# Reading a nanobody interface with a nucleotide kinase

The starting design is a 119-residue nanobody that sits mainly against a loop of its target, a nucleotide kinase from Eubacteriales. All structures and outcomes here are computed, so experiments could tell a different story.

Target sequence: MRHIFLTGSVQCGKSTVITRVLEAWSGAVGGFRTGFGPDRACPERLLYLWSAAEPACYDSDHAVVKFFNGCAPEAIPGRFDALGTAYLTGTPTLWVMDECGRLERDALTFQQAILEKLEGDTPVLGVVREGFPGWTKTIADHPNVELITVTEGNRDALPERILEKLRAN

Starting nanobody: QWQLVESGGGLVQAGGSLRLSCTASGFTFSTYDMGWYRQTAGNEREWVAFISTEGHTFYADSVKGRFTISRDNAKNTVYLQMNSLKPEDTAVYYCAAVRVYGYEFKPYWGQGTPVTVSS

Co-folded model of the target and the binder:
Amino acid sequence: MRHIFLTGSVQCGKSTVITRVLEAWSGAVGGFRTGFGPDRACPERLLYLWSAAEPACYDSDHAVVKFFNGCAPEAIPGRFDALGTAYLTGTPTLWVMDECGRLERDALTFQQAILEKLEGDTPVLGVVREGFPGWTKTIADHPNVELITVTEGNRDALPERILEKLRAN
Amino acid sequence: QWQLVESGGGLVQAGGSLRLSCTASGFTFSTYDMGWYRQTAGNEREWVAFISTEGHTFYADSVKGRFTISRDNAKNTVYLQMNSLKPEDTAVYYCAAVRVYGYEFKPYWGQGTPVTVSS
């Protein structure tokens, strides 16, 4: 298997595992990461998407989803497709996809760009949420994808094991 | 045992000022975002202000320009400076420590300190 996707509970440190792999990766990195920014504890807050090759960016141009306490989150129209596909260009030695889930379920161009990378020769390191019935099932079931469940018990050892697996391919 | 203890509430005339404090214990204060909420009888708690672990500040529109949130990680304390107080600011004020888990908002609450603004 050429690709590794992390899964597990929201508190288990999946993004930290990815960060530690990237700190030790010697080649060019492409792809995307998502996360909350400084506004994260506000009742109205944004989820951001930025290039995996760059530091996190929390300006409004990188916002992809609006969150409201007590309400369903709202994807910002066109943002996943625009930003996500832009960051999935080029010829890196590693693709990062942190994370794939239900929030981009209507971003069909972005989803297709992700799935195309799984058919290629460049390894992918990503995150996929468990228990989501939808488009990410194609990732979880992909013949080139190894799913690794991150737990409190294994997370500190995972970066080295992942580096070993990705380099062996 | 972790705790949040608010202080500094009281009775004040409209146009006056108060400074609320919230001292934390039993957890690593510097790793939590901190906020202030307020509640009147029969209503849900209303968000007032937030300060991130990095020191970024955010305010509800009703208090912007009048209230200032700050934190002192060496003292495990978050503050709310409340200026130009109005009778509408009368409430019990609660300190909150927050970490976002995935997409869930999960505050841990203090016991509250009452503020009364007389006209």

Numbering runs sequentially along each chain, without an antibody scheme. The binder's CDR1 and CDR2 loops meet the target stretch from Pro38 to Cys42, with binder Asp33 and Glu54 forming salt bridges to target Arg40. Framework Trp47 rests on target Pro43, while CDR3 reaches target Gln11, Phe36 and Phe67. Each trial modifies the running best, initially this design.

## The CDR2 face and the CDR3 aromatics

Problem 1. What does H56N do in CDR2?

Solution. It is predicted to impair binding severely. Binder His56 lies against target Pro38, and with asparagine the nanobody has no reliable modelled placement. The shorter side chain may cover the proline too poorly.

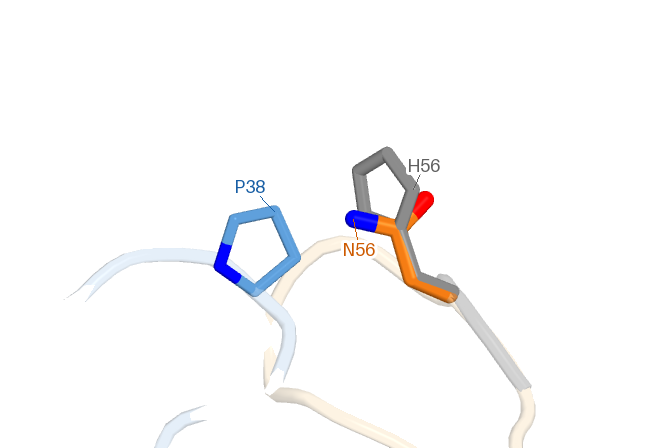
H56N is overlaid on the earlier pose, with the old side chain gray, the new one orange and target Pro38 blue. The close-ups each come from a single predicted structure, whose polar contacts are dashed; the text counts only contacts that most of the models share.

Problem 2. How do Y103S and F105M fare together in CDR3?

Solution. The pair ranks lower. Binder Tyr103 contacts target Phe36, Phe67 and Leu103 and makes a backbone hydrogen bond to target Arg45, while binder Phe105 meets target Ala41 and Asn69. The variant's pose is uncertain. Removing a ring from that hydrophobic patch is a plausible cost, but neither substitution is isolated.

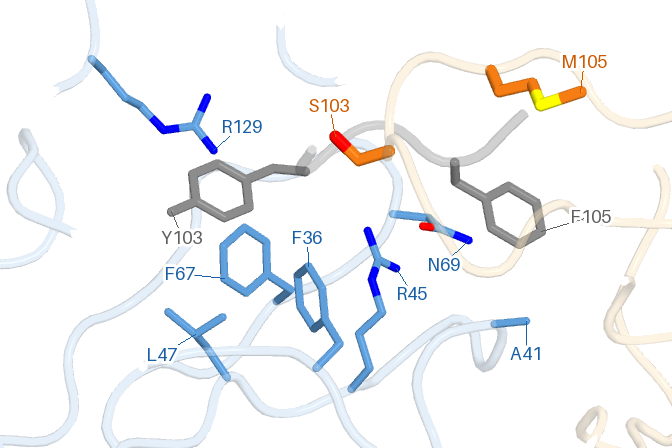
Y103S and F105M are overlaid on the earlier pose near target Phe36, Ala41, Arg45, Phe67 and Asn69.

Problem 3. What follows when F50Y adds a hydroxyl in CDR2?

Solution. Binding is expected to be far weaker. Binder Phe50 presses against target Ala41 and Cys42, and the tyrosine variant cannot be placed with confidence. This largely nonpolar spot may lack room or a partner for the hydroxyl.

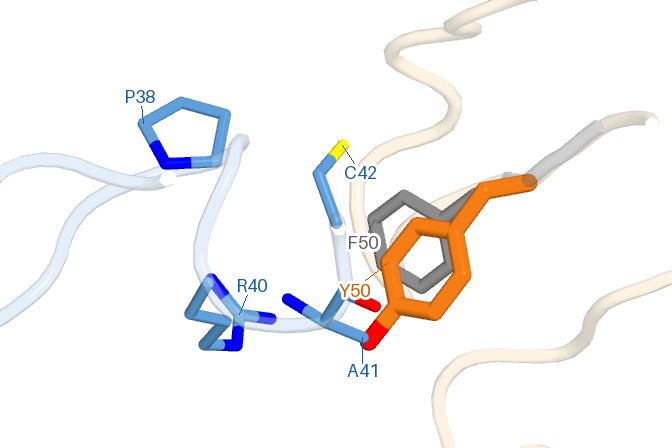
F50Y is superimposed on the earlier pose beside target Ala41 and Cys42.

Problem 4. How does the CDR2 pair F50L and S52V compare?

Solution. It ranks far lower, so the start remains the running best. Binder Phe50 covers target Ala41 and Cys42, and binder Ser52 touches target Pro38. With leucine and the branched, nonpolar valine, no dependable pose emerges, and either could be responsible.

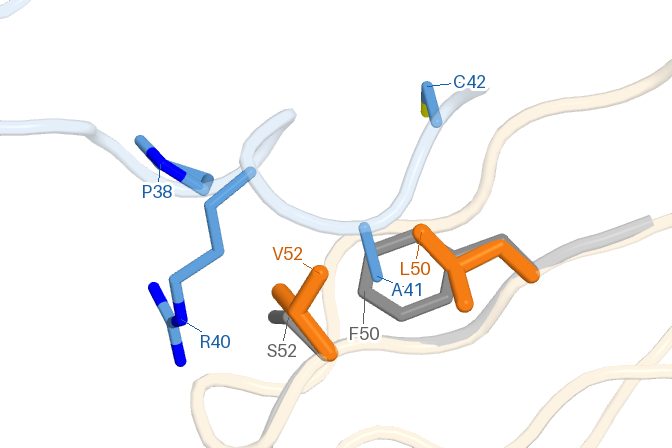
F50L and S52V are laid onto the earlier pose with target Pro38, Arg40, Ala41 and Cys42.

Problem 5. What is the effect of F105L alone in CDR3?

Solution. It is predicted to improve binding greatly and becomes the running best. Binder Leu105 keeps the contact with target Ala41 and trades target Asn69 for Arg45. Elsewhere, binder Val100 gains a backbone hydrogen bond to target Gln11, binder Tyr101 reaches target Val10, and binder Tyr103 hydrogen-bonds to target Glu99. The smaller hydrophobic side chain may let the whole loop settle more snugly.

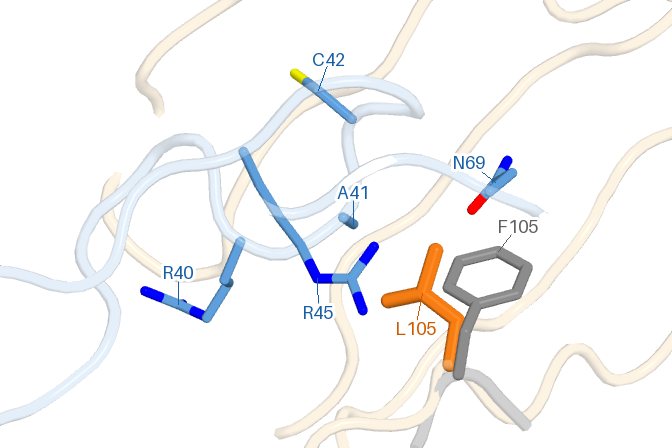
F105L appears with target Ala41, Arg45 and Asn69.

## Around target Arg40 and Gln11

Problem 6. Where does S52N in CDR2, with Y101L in CDR3, rank?

Solution. It ranks higher, and both substitutions are carried forward. Binder Ser52 only grazes target Pro38 and Arg40, whereas asparagine hydrogen-bonds to the proline's backbone and leans on the arginine. Binder Leu101 meets target Val10 and Gln11, as tyrosine does. The amide's longer reach is an attractive explanation, though the pair shares the credit.

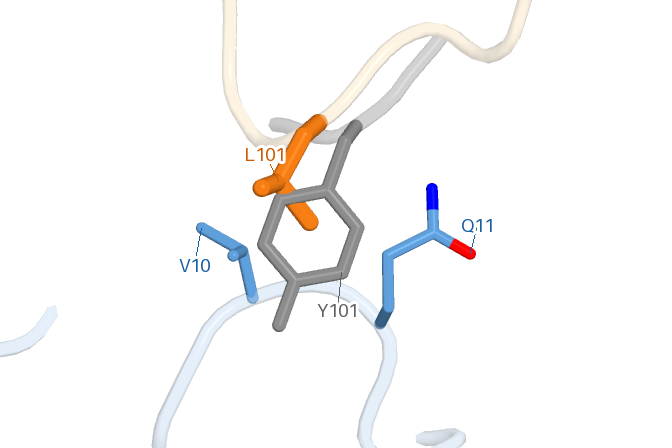
Y101L is shown beside target Val10 and Gln11.

Problem 7. What happens with D33W in CDR1 and N52R in CDR2?

Solution. They are expected to hurt badly. Binder Asp33 gives up its salt bridge to target Arg40, binder Asn52 loses the amide that bonds to target Pro38, and the pose becomes uncertain. Adding bulk and positive charge beside an arginine probably suits this site poorly.

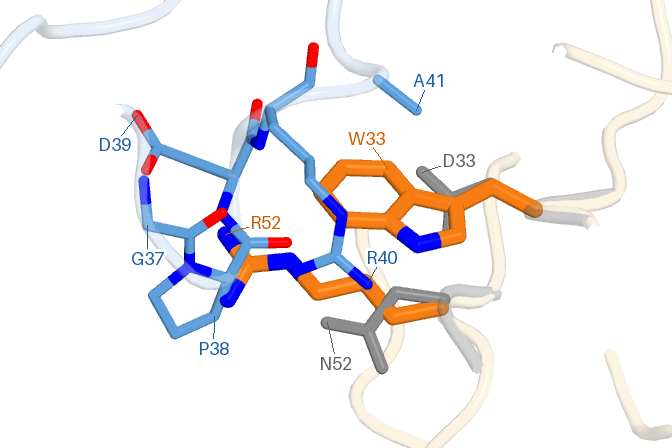
N52R and D33W are overlaid on the earlier pose along target Gly37 to Ala41.

Problem 8. What about E54Y in CDR2 with E104Q in CDR3?

Solution. This variant is predicted to bind much more weakly. Binder Glu54 pairs with target Arg40, while binder Glu104 just brushes target Arg45. With both acids gone, no trustworthy placement remains. Lost attraction to the arginines is a reasonable inference.

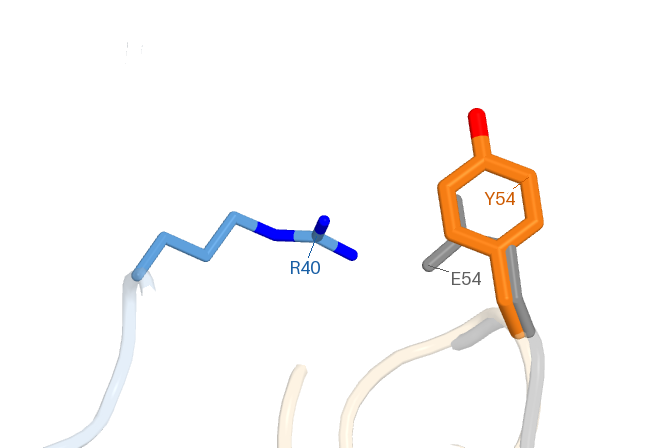
E54Y is superimposed on the earlier pose next to target Arg40.

Problem 9. How do H56E in CDR2 and L101Y in CDR3 perform?

Solution. The ranking hardly moves, and neither is kept. Binder Glu56 rests on target Pro38 as histidine does, perhaps because it offers a longer carbon chain than asparagine. Binder Tyr101 retains the contact with target Gln11 but loses target Val10.

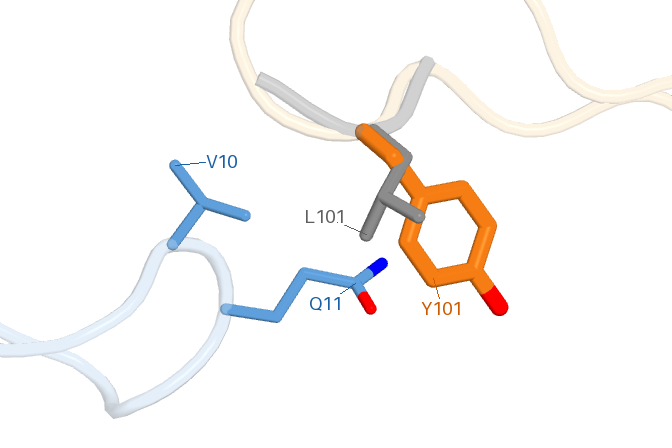
L101Y is drawn with target Val10 and Gln11.

Problem 10. What comes of D33Y in CDR1 plus E54D in CDR2?

Solution. Predicted binding falls sharply. Binder Asp33 and Glu54 both form salt bridges with target Arg40, and the variant has no convincing pose. Tyrosine removes one charge, while aspartate keeps the other on a shorter arm, so both bridges may suffer.

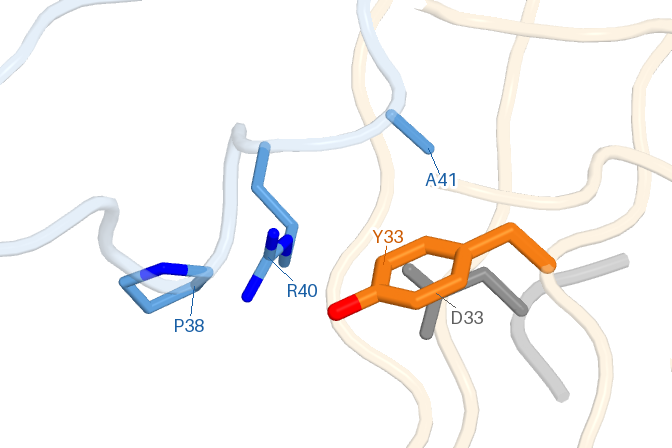
D33Y appears near target Pro38, Arg40 and Ala41.

Problem 11. Does F50L with T53D, both in CDR2, change the ranking?

Solution. It stays about level, leaving the running best in place. Binder Leu50 covers target Ala41 and Cys42 as phenylalanine does. Binder Asp53 replaces threonine's hydrogen bond to target Arg40 with a salt bridge, but binder Glu54 loses its own, and binder Leu101 slips off target Val10. The arginine seems simply to exchange partners.

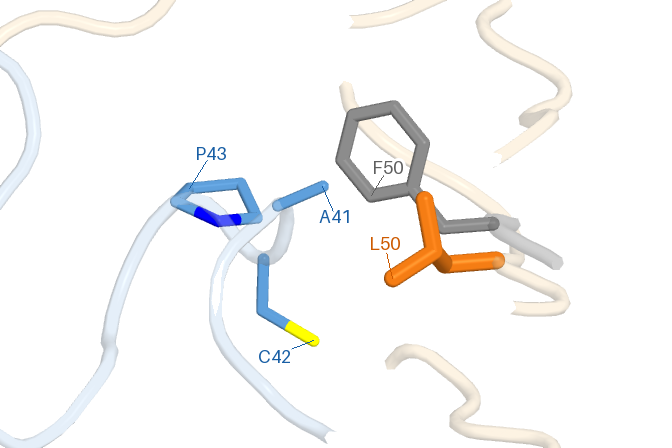
F50L is shown against target Ala41, Cys42 and Pro43.

## The CDR3 loop and the flanks of CDR2

Problem 12. What if F50L comes with R99E in CDR3?

Solution. This pair is predicted to bind more tightly and joins the running best. Binder Leu50 preserves the contacts with target Ala41 and Cys42, and binder position 99 only skims target Gln11 before and after. Binder Val100 shifts from target Phe36 to Ala41, and binder Leu101 loses its hold on target Val10. These contacts do not clearly explain the gain.

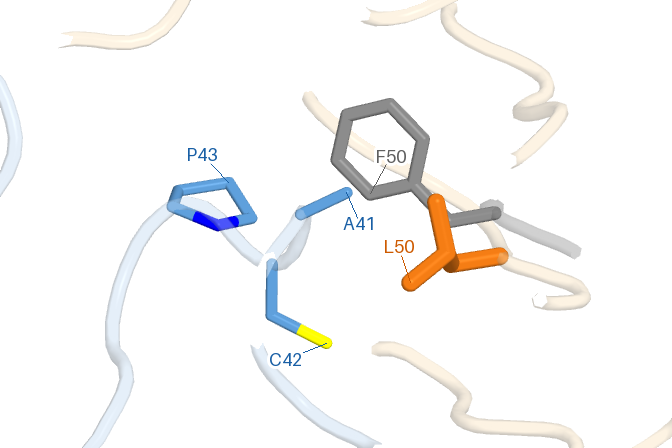
Target Ala41, Cys42 and Pro43 are drawn around F50L.

Problem 13. How does F58N in CDR2 fare alongside L101Y in CDR3?

Solution. The variant ranks far lower. Binder Phe58 spans target Pro38, Asp39 and Cys42, whereas binder Leu101 scarcely reaches target Val10 and Gln11. The new pose is unreliable. Since tyrosine at 101 is tolerated in earlier designs, losing the broad ring at 58 is the likelier cause.

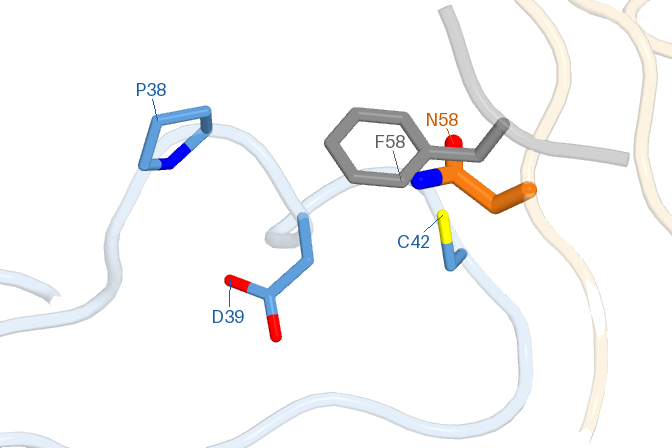
F58N appears with target Pro38, Asp39 and Cys42.

Problem 14. What does L101R do by itself in CDR3?

Solution. Predicted binding is essentially unchanged, and leucine stays. Binder Leu101 has only glancing contact with target Val10 and Gln11, and arginine merely brushes the latter. Such a peripheral position probably has room for varied chemistry.

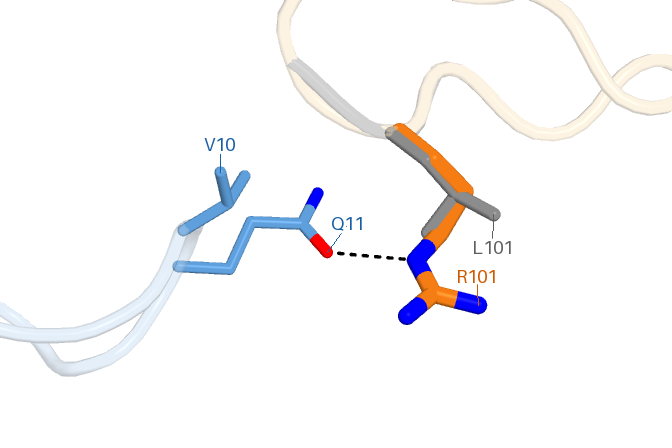
L101R is shown near target Val10 and Gln11.

Problem 15. What results from H56E in CDR2 with P107N in CDR3?

Solution. The pair ranks about the same and is not retained. Binder position 56 again stays on target Pro38, and position 107 has no lasting target contact with either side chain. Binder Gly102 gains a backbone hydrogen bond to target Arg45, without an evident net benefit.

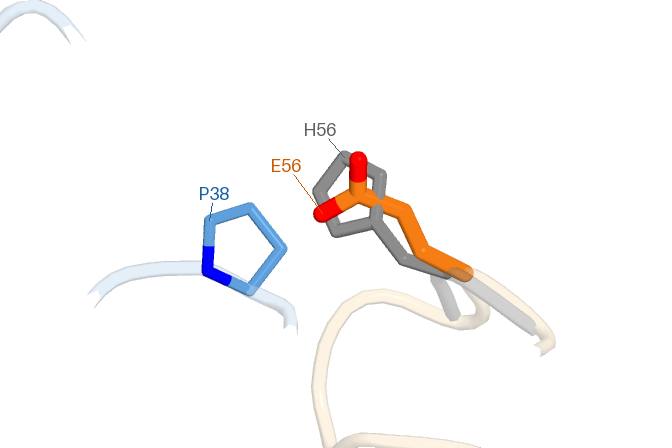
H56E is drawn beside target Pro38.

## The whole interface

The best design overall carries F50L, S52N, R99E, Y101L and F105L. It ranks far higher than the start, and its interface is predicted with confidence.

Final nanobody: QWQLVESGGGLVQAGGSLRLSCTASGFTFSTYDMGWYRQTAGNEREWVALINTEGHTFYADSVKGRFTISRDNAKNTVYLQMNSLKPEDTAVYYCAAVEVLGYELKPYWGQGTPVTVSS

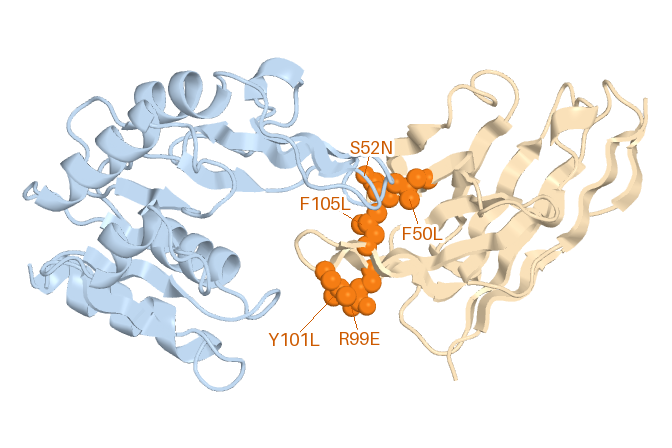
The final complex shows the target in pale blue and the binder in pale orange, with side chains that differ from the start as orange spheres.

## What this target wants

The predictions favor a binder that surrounds target Arg40 with acidic and polar groups: Asp33 and Glu54 for salt bridges, and Thr53 for a hydrogen bond. Nearby, binder Asn52 offers an amide to the backbone of target Pro38.

They also favor close packing over the rest of that loop. Binder Phe58 and His56 cover target Pro38, with glutamate apparently acceptable at 56. Binder Trp47, Leu50, Val98 and Leu105 line target Ala41 to Pro43, and leucine over phenylalanine at 105 is the one gain traced to a single substitution. In CDR3, Val100 makes a backbone hydrogen bond to target Gln11, and Tyr103 supplies a ring for target Phe36, Phe67, Leu103 and Arg129. Binder position 101 is permissive.

The predictions argue against tyrosine at binder position 50 and asparagine at 56. With less certainty, because the substitutions come in pairs, they also discourage aromatics in place of the acids at 33 and 54, valine or arginine at 52, and small polar residues in place of the rings at 58 and 103.